# Shaping a nanobody to a DUF7674 surface

A phenylalanine stands out on one helix of our target, a DUF7674 domain-containing protein from Bacteroidota. Around it lie further hydrophobic side chains, an acidic pair and a cluster of arginines. Our binder is a nanobody, numbered sequentially along its chain rather than by an antibody scheme. All structures and binding effects here are computed, not measured, and may be mistaken.

Target sequence: MNTHQAAADITATLPELTHEVSRSINLQNPFALIRILTRYTQKMVQQHNTAMAEKCMTLIGRIYTKGDLMIKHAVEDVFVFSMDRITISCTLSERNHLVKNIPAPLYRVYLKQVYKSGM

Starting nanobody: QVQLQESGGGLVQAGGSLRLSCAAAGRTFSLASVGWFRQAPGKEREFVGTMFLRSGRTYYADSVKGRFIISRDNAKNTVYLQMNSLKPEDTAVYYCAAGDEPVMDPEDYKYWGQGTQVTVSS

This is the structural model for those sequences.
Amino acid sequence: MNTHQAAADITATLPELTHEVSRSINLQNPFALIRILTRYTQKMVQQHNTAMAEKCMTLIGRIYTKGDLMIKHAVEDVFVFSMDRITISCTLSERNHLVKNIPAPLYRVYLKQVYKSGM
Amino acid sequence: QVQLQESGGGLVQAGGSLRLSCAAAGRTFSLASVGWFRQAPGKEREFVGTMFLRSGRTYYADSVKGRFIISRDNAKNTVYLQMNSLKPEDTAVYYCAAGDEPVMDPEDYKYWGQGTQVTVSS
């Protein structure tokens, strides 16, 4: 899955993002593309739209699993970086529902980023 | 809340090397990315490279890839740009920029230094 294919998956899954995703800078820059999905996920969590927030988490997990190296790096450096900010307003139950859709390899990246070297 | 100061610019002959420093002060714990940009007289600001601070990953413009290396010293809150095999077209004012988010586009960087002049003579 390259950046264009990831953009197509995002717009097919979240058609409300089609206009923003379709801008040429976002189709050529996987970091900009993942930033769109990251911000939308944060918005859905802040609005307590649990169904949509879970849909976003499933989508980011699929993109990470199928993504090429640049897409995987973008998910790790943009989305995983933002996970604490995304979940800061969550109850424990809400957080557990959101993170259950994250593939184990991606969750290990999160833990490694939170616990610096030597942990 | 973050102040950036570049240093290490100067005059160097083509083929030479130079290391720029970007010292950060203030609330630096929130920084997520540091970028290097350059601007030659009469030209638009050009992306040089960026480092995502949590992962340590670096990305470079094609024009400098293989010649320039971004590194950091966390104890000094400083990011470096090692410039090797310098060419006259590398002549510019070099700026460091930092953001609270992992970004690469100049419009998305929140903090900017004042710049340091690099001049490469033939």

That phenylalanine is the target's Phe81, and all three CDR loops reach it, through the nanobody's Ala32, Arg54 and Pro102. Each variant is built on the best design so far, the current lead, and compared with it.

## CDR3 and the arginine cluster

Upon mutation of Glu101 to Ser, the complex is predicted to form less readily. This CDR3 glutamate makes salt bridges with the target's Arg35, Arg39 and Arg85, whereas serine holds no lasting contact. A short, neutral side chain probably cannot replace an acid facing so much positive charge.

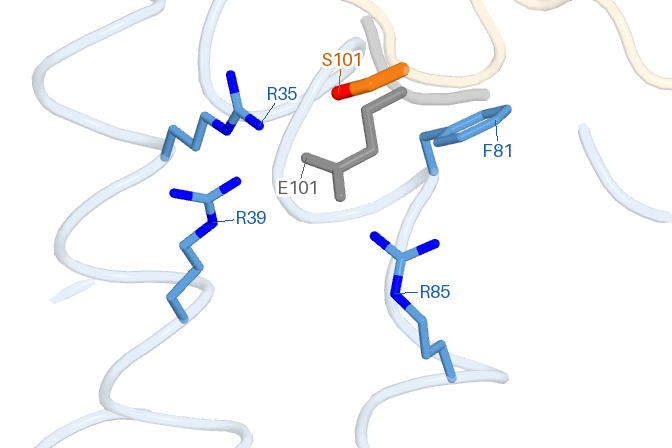
Glu101 to Ser near the target's Arg35, Arg39, Phe81 and Arg85, with the old side chain gray, the new one orange and target residues blue. Here and below, any dashes link polar atoms that lie close in one sampled model; the text goes by what most predictions agree on, which may be fewer bonds.

## CDR2 and the Phe81 helix

For the variant combining Phe52 to Leu and Arg54 to Leu, predicted affinity declines sharply. In the current lead, Phe52 rests on the target's Phe31 and Asp77, and Arg54 on its Phe81 and Gln113. The variant cannot be placed reliably, so we cannot tell which leucine is responsible.

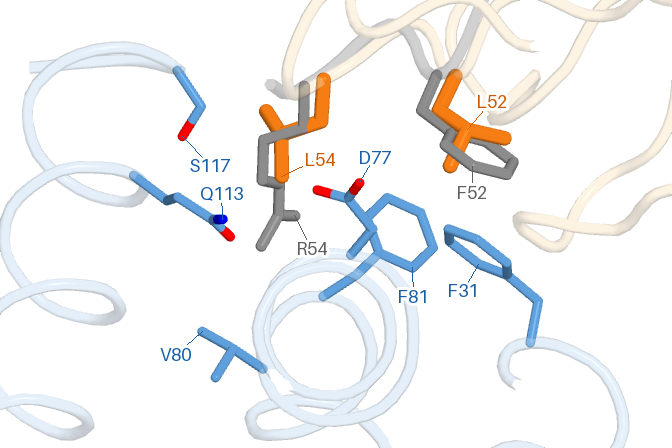
Phe52 to Leu and Arg54 to Leu, with the target's Phe31, Asp77, Phe81 and Gln113.

Grafting Arg54 to Met and Ser55 to Leu onto the current lead improves its modelled grip. Methionine keeps the contacts with the target's Phe81 and Gln113 and adds Val80. Leucine trades serine's hydrogen bond to the target's Asp77 for packing against Glu76 and Val109. The pair plausibly buries more hydrophobic surface, and both mutations are carried forward.

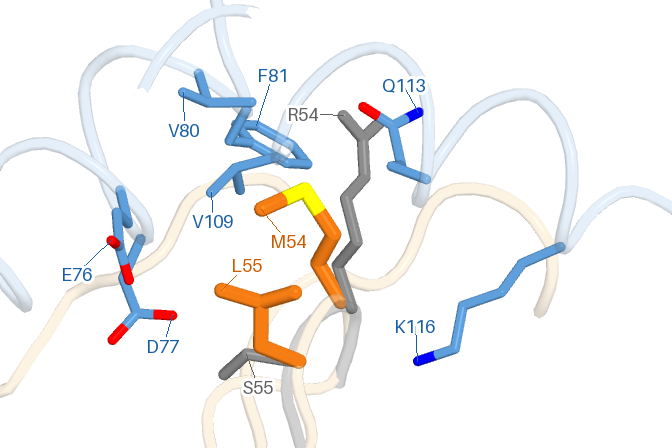
Arg54 to Met and Ser55 to Leu, with the target's Glu76, Asp77, Val80, Phe81, Val109 and Gln113.

## The CDR3 loop and its neighbors

The predicted outcome of Asp100 to Ala with Val103 to Leu is a less stable complex. Before and after, position 100 only grazes the target's Phe81, and position 103 its Arg35. However, the nanobody's Glu101 loses its salt bridge to the target's Arg85, which suggests an indirect effect on the loop's shape.

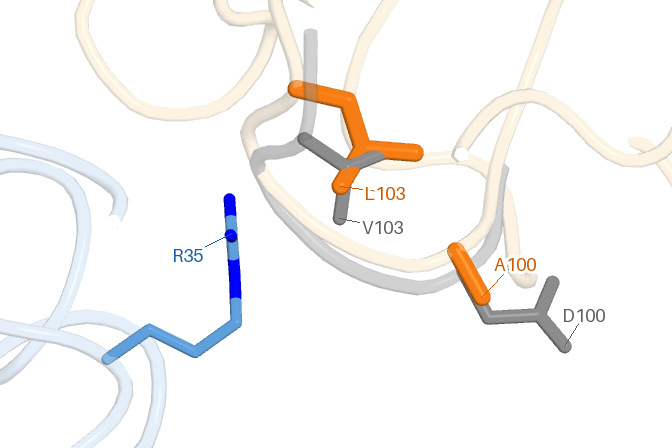
Asp100 to Ala and Val103 to Leu, with the target's Arg35.

Next come Arg57 to Gln and Pro102 to Ile, and computed affinity worsens greatly. Arg57 in CDR2 lies against the target's His73 and pairs with its acidic Glu76 and Asp77, while Pro102 nestles among the target's Asp77, Val78 and Phe81. No dependable pose emerges for the variant. Glutamine lacks the charge and isoleucine the backbone-restraining ring, and either loss could matter.

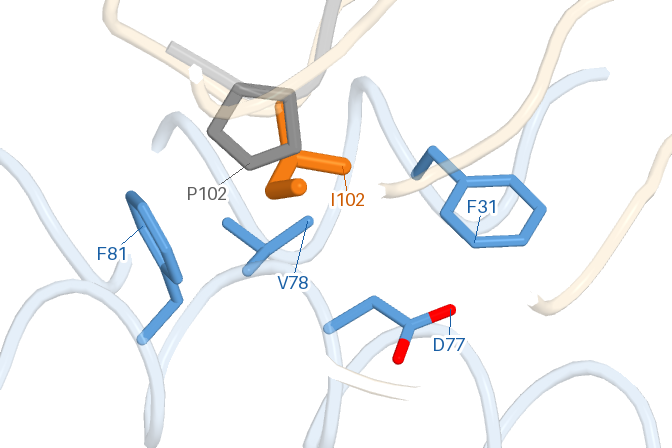
Pro102 to Ile, with the target's Phe31, Asp77, Val78 and Phe81.

Looking at Asp105 to Glu with Asp108 to Leu, the predicted binding verdict is strongly favorable. Asp105 merely brushes the target's Leu27, but glutamate, one methylene longer, hydrogen-bonds to the target's Asn29 and forms a salt bridge with Arg35. Leu108 gives up aspartate's bridge to that same arginine and hardly meets it. The charge pairing thus moves along the loop, perhaps into better geometry, and both mutations join the current lead.

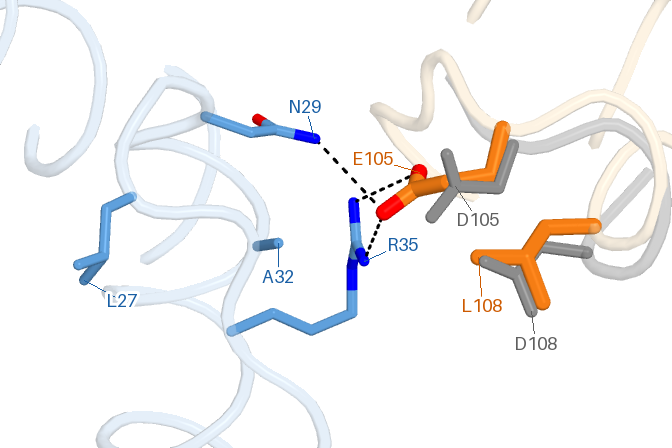
Asp105 to Glu and Asp108 to Leu, with the target's Leu27, Asn29 and Arg35.

Upon mutation of Phe52 to His and Glu105 to Ser, the complex is expected to form far less readily. The variant has no trustworthy pose. Histidine offers a more polar ring to the target's Phe31 and Asp77, and serine lacks the reach and charge that engage its Asn29 and Arg35. We cannot separate the two effects.

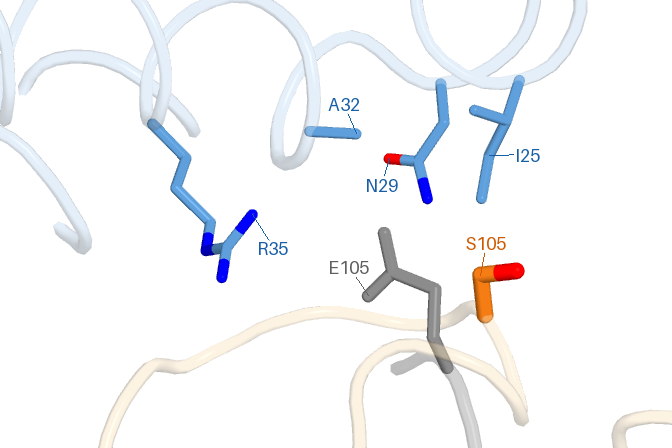
Glu105 to Ser, with the target's Ile25, Asn29, Ala32 and Arg35.

For the variant with Val103 to Phe and Glu105 to Asp, modelled affinity falls steeply. Phenylalanine, like valine, only skims the target's Arg35. Aspartate keeps the charge but loses the bonds to the target's Asn29 and Arg35, and the nanobody's Pro102 slips off the target's Asp77. Reach appears to matter at 105, though the bulky ring may also disturb the loop.

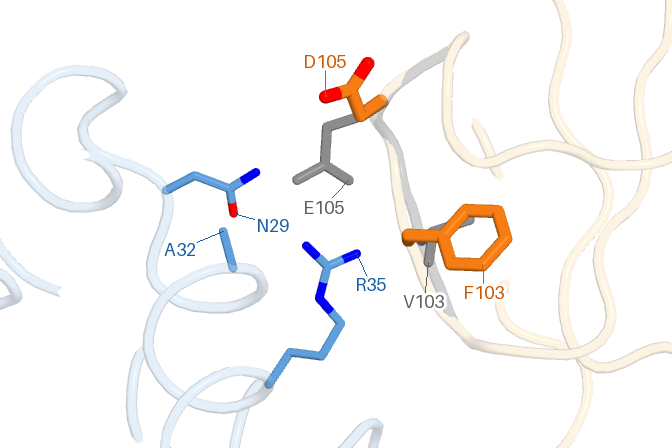
Val103 to Phe and Glu105 to Asp, with the target's Asn29, Ala32 and Arg35.

## Position 34 in CDR1

Introducing Val34 to Met leaves the predicted grip about the same. Neither side chain makes steady contact with the target. A backbone hydrogen bond from the nanobody's Pro102 to the target's Arg35 disappears at no evident cost, and the current lead keeps valine.

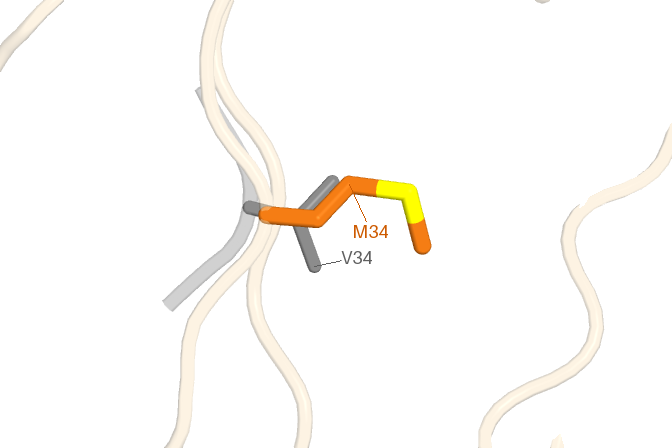
Val34 to Met, with no target residue near enough to draw.

## Around the target's Arg35

Together, Val103 to Lys and Leu108 to Ser greatly destabilize the modelled complex. Both original residues touch the target's Arg35 only lightly. Serine loses that touch, while lysine presses against Arg35, placing positive charge near it and Arg39. The nanobody's Glu105 lets go of Asn29 and Arg35, and its Pro102 leaves Asp77. Charge repulsion is a likely contributor.

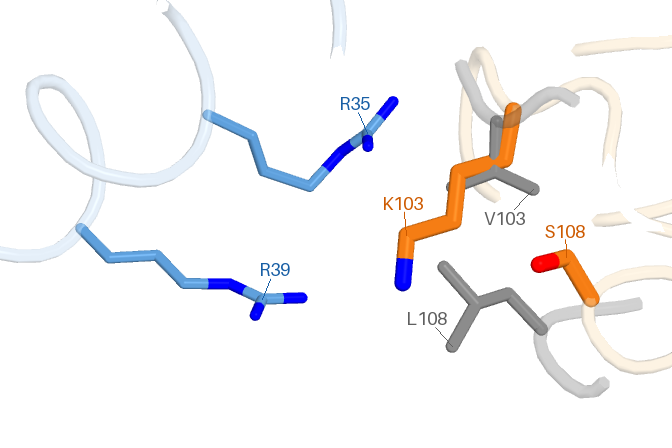
Val103 to Lys and Leu108 to Ser, with the target's Arg35 and Arg39.

## From the Phe81 helix to Phe31

With Met54 to Arg, computed affinity worsens. Arginine still lies on the target's Phe81 and Gln113 but loses Val80 and a backbone hydrogen bond to Gln113. The neighboring Leu55 also parts from the target's Val109. This lone reversion shows that methionine contributes in its own right, probably by fitting the nonpolar patch better.

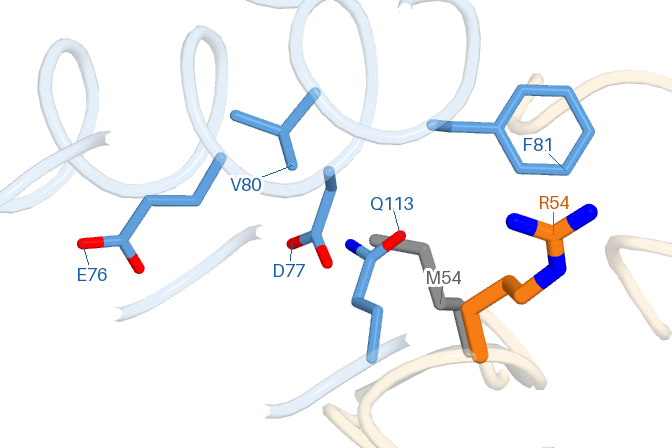
Met54 to Arg, with the target's Val80, Phe81 and Gln113.

For Phe52 to Leu with Glu101 to Val, the predicted verdict is strongly unfavorable. Leucine retains the packing on the target's Phe31 and Asp77, but valine cannot keep the salt bridge to its Arg85. The nanobody's Tyr59 also loses a hydrogen bond to Asp77. Removing the acid at 101 echoes the serine result, although the smaller residue at 52 may add to the cost.

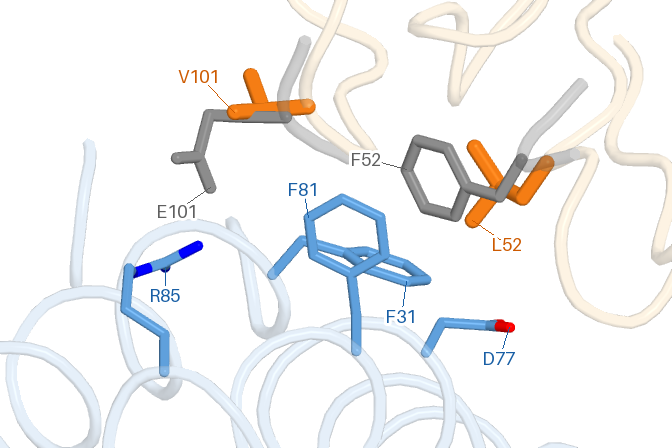
Phe52 to Leu and Glu101 to Val, with the target's Phe31, Asp77, Phe81 and Arg85.

Upon mutation of Tyr59 to Arg, the complex is predicted to form much less readily. Both side chains lie against the target's Phe31 and Met70, but only tyrosine hydrogen-bonds to its His73 and Asp77. New packing between the nanobody's Arg57 and Asp77 does not compensate. The site seems to favor a flat ring tipped with a hydroxyl.

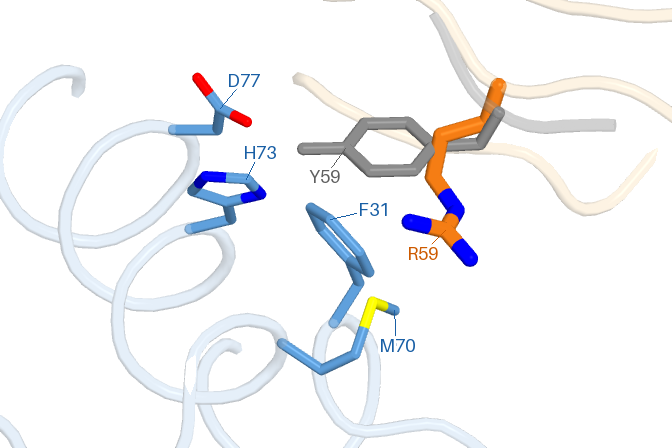
Tyr59 to Arg, with the target's Phe31, Met70, His73 and Asp77.

For the variant with Leu55 to Ser and Met104 to Tyr, expected affinity drops markedly. Serine exchanges packing on the target's Glu76, Val109 and Gln113 for a hydrogen bond to Asp77. The nanobody's Met54 loses Val80, while its Arg57 gains packing on Asp77. Tyrosine keeps methionine's contact with the target's Phe31 and adds packing and a hydrogen bond at Asn29. New hydrogen bonds evidently do not guarantee a gain, and lost hydrophobic packing may outweigh them here.

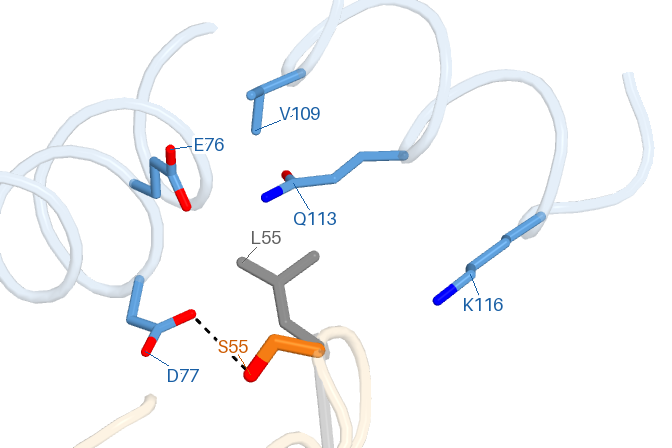
Leu55 to Ser, with the target's Glu76, Asp77, Val109 and Gln113.

Grafting Met104 to Val onto the current lead tightens its predicted grip, and valine is carried forward. Both residues sit against the target's Phe31, and the nanobody's Pro102 loses its backbone hydrogen bond to Arg35, so the contacts do not explain the gain. A compact side chain may simply have less freedom to lose on binding.

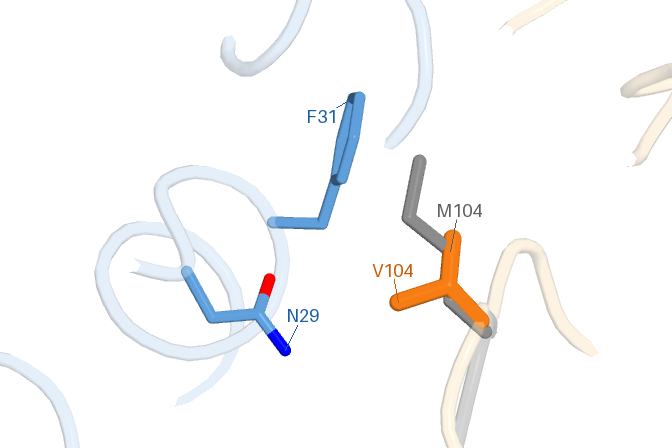
Met104 to Val, with the target's Asn29 and Phe31.

## Both sides of Asp77 and Phe81

The computed outcome of Leu55 to Asp with Pro102 to Ile is a much less stable complex. The variant has no reliable placement. Aspartate would bring negative charge to where leucine meets the target's Glu76 and Val109, and isoleucine again replaces the ring that fits against its Asp77, Val78 and Phe81. Either could be responsible.

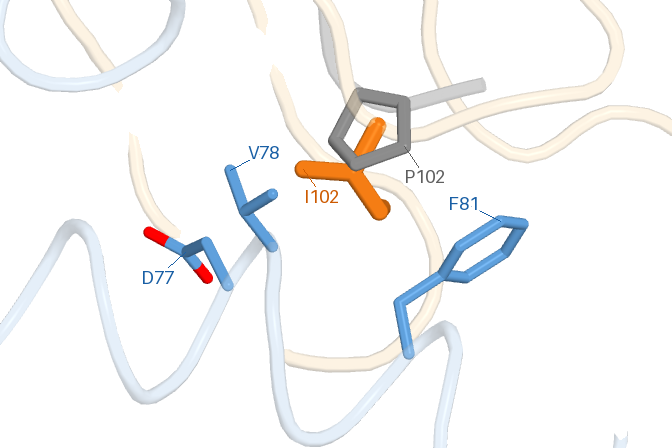
Pro102 to Ile, with the variant laid onto the earlier design's pose beside the target's Asp77, Val78 and Phe81.

With Ala32 to Trp and Phe52 to Ile, predicted affinity worsens severely. Again the pose is uncertain. The nanobody's small Ala32 sits directly against the target's Phe81, where tryptophan may not fit, and isoleucine removes the aromatic ring that meets the target's Phe31 and Asp77.

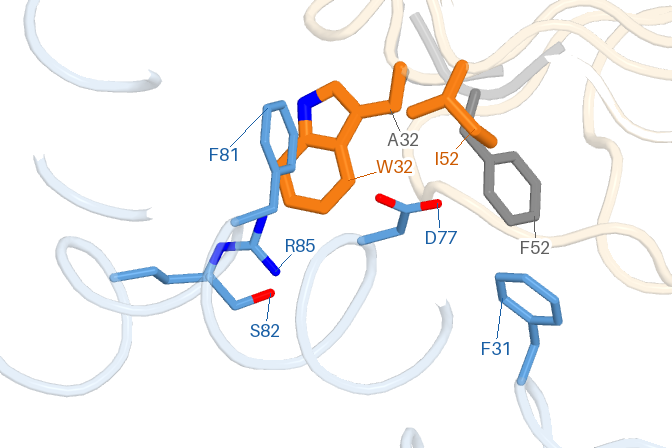
Ala32 to Trp and Phe52 to Ile, with the target's Phe31, Asp77, Phe81 and Arg85.

Looking at Met54 to Lys with Leu55 to Ser, the modelled verdict is highly unfavorable. Lysine keeps the target's Phe81 and Gln113 and reaches Ser117, but loses Val80. Serine leaves the target's Glu76 and Val109 to hydrogen-bond with Asp77. The nanobody's Arg57 gains packing on Asp77, and its Tyr59 gains packing and a hydrogen bond at His73, yet these apparently cannot replace the hydrophobic pair.

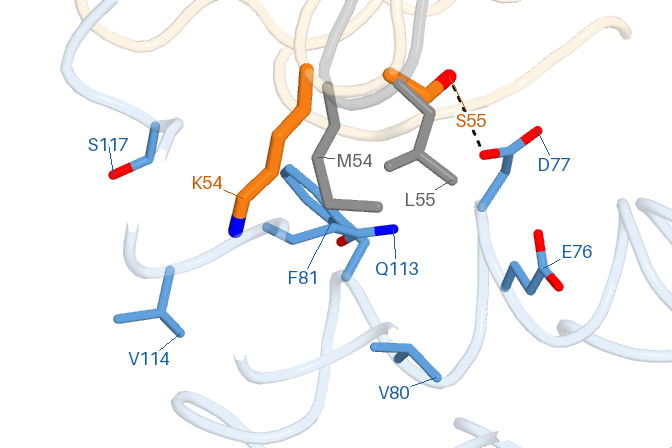
Met54 to Lys and Leu55 to Ser, with the target's Glu76, Asp77, Val80, Phe81, Gln113 and Ser117.

## What the target asks of a binder

The best design overall carries Arg54 to Met, Ser55 to Leu, Met104 to Val, Asp105 to Glu and Asp108 to Leu. It is predicted to bind far better than the starting nanobody, with a confidently modelled interface.

Final nanobody: QVQLQESGGGLVQAGGSLRLSCAAAGRTFSLASVGWFRQAPGKEREFVGTMFLMLGRTYYADSVKGRFIISRDNAKNTVYLQMNSLKPEDTAVYYCAAGDEPVVEPELYKYWGQGTQVTVSS

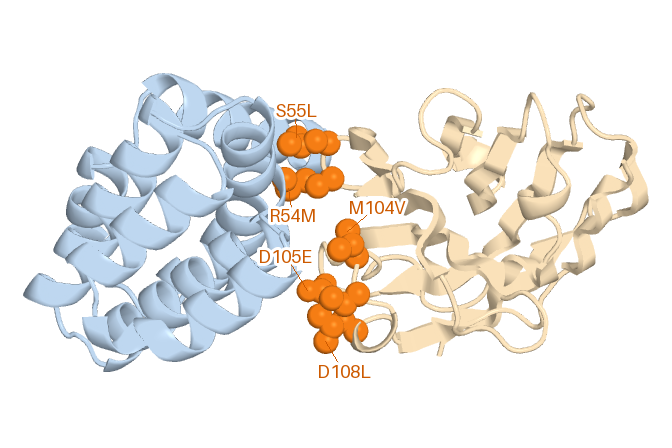
The whole final complex, with the target pale blue, the binder pale orange and side chains that differ from the start as orange spheres.

The predictions favor a hydrophobic center. The nanobody's Ala32, Met54 and Pro102 surround the target's Phe81, with Met54 and Leu55 extending the cover to Val80 and Val109. The nanobody's Phe52, Tyr59 and compact Val104 gather around the target's Phe31, and the Tyr59 hydroxyl bonds to Asp77.

Around this center, they favor complementary charges with enough reach: Glu101 for the target's Arg85, Glu105 for its Arg35 and Asn29, and Arg57 for its Glu76 and Asp77. The evidence is clearest at positions 54, 59, 101 and 104, where mutations are tested alone. Elsewhere it rests on paired changes.

The predictions argue against removing the acid at 101, shortening it at 105, putting lysine at 103 beside the target's arginines, or placing charged or small polar residues at 54 and 55. They also counsel caution about enlarging the nanobody's Ala32 or replacing Phe52 or Pro102, since every variant that does so is predicted to bind far more weakly.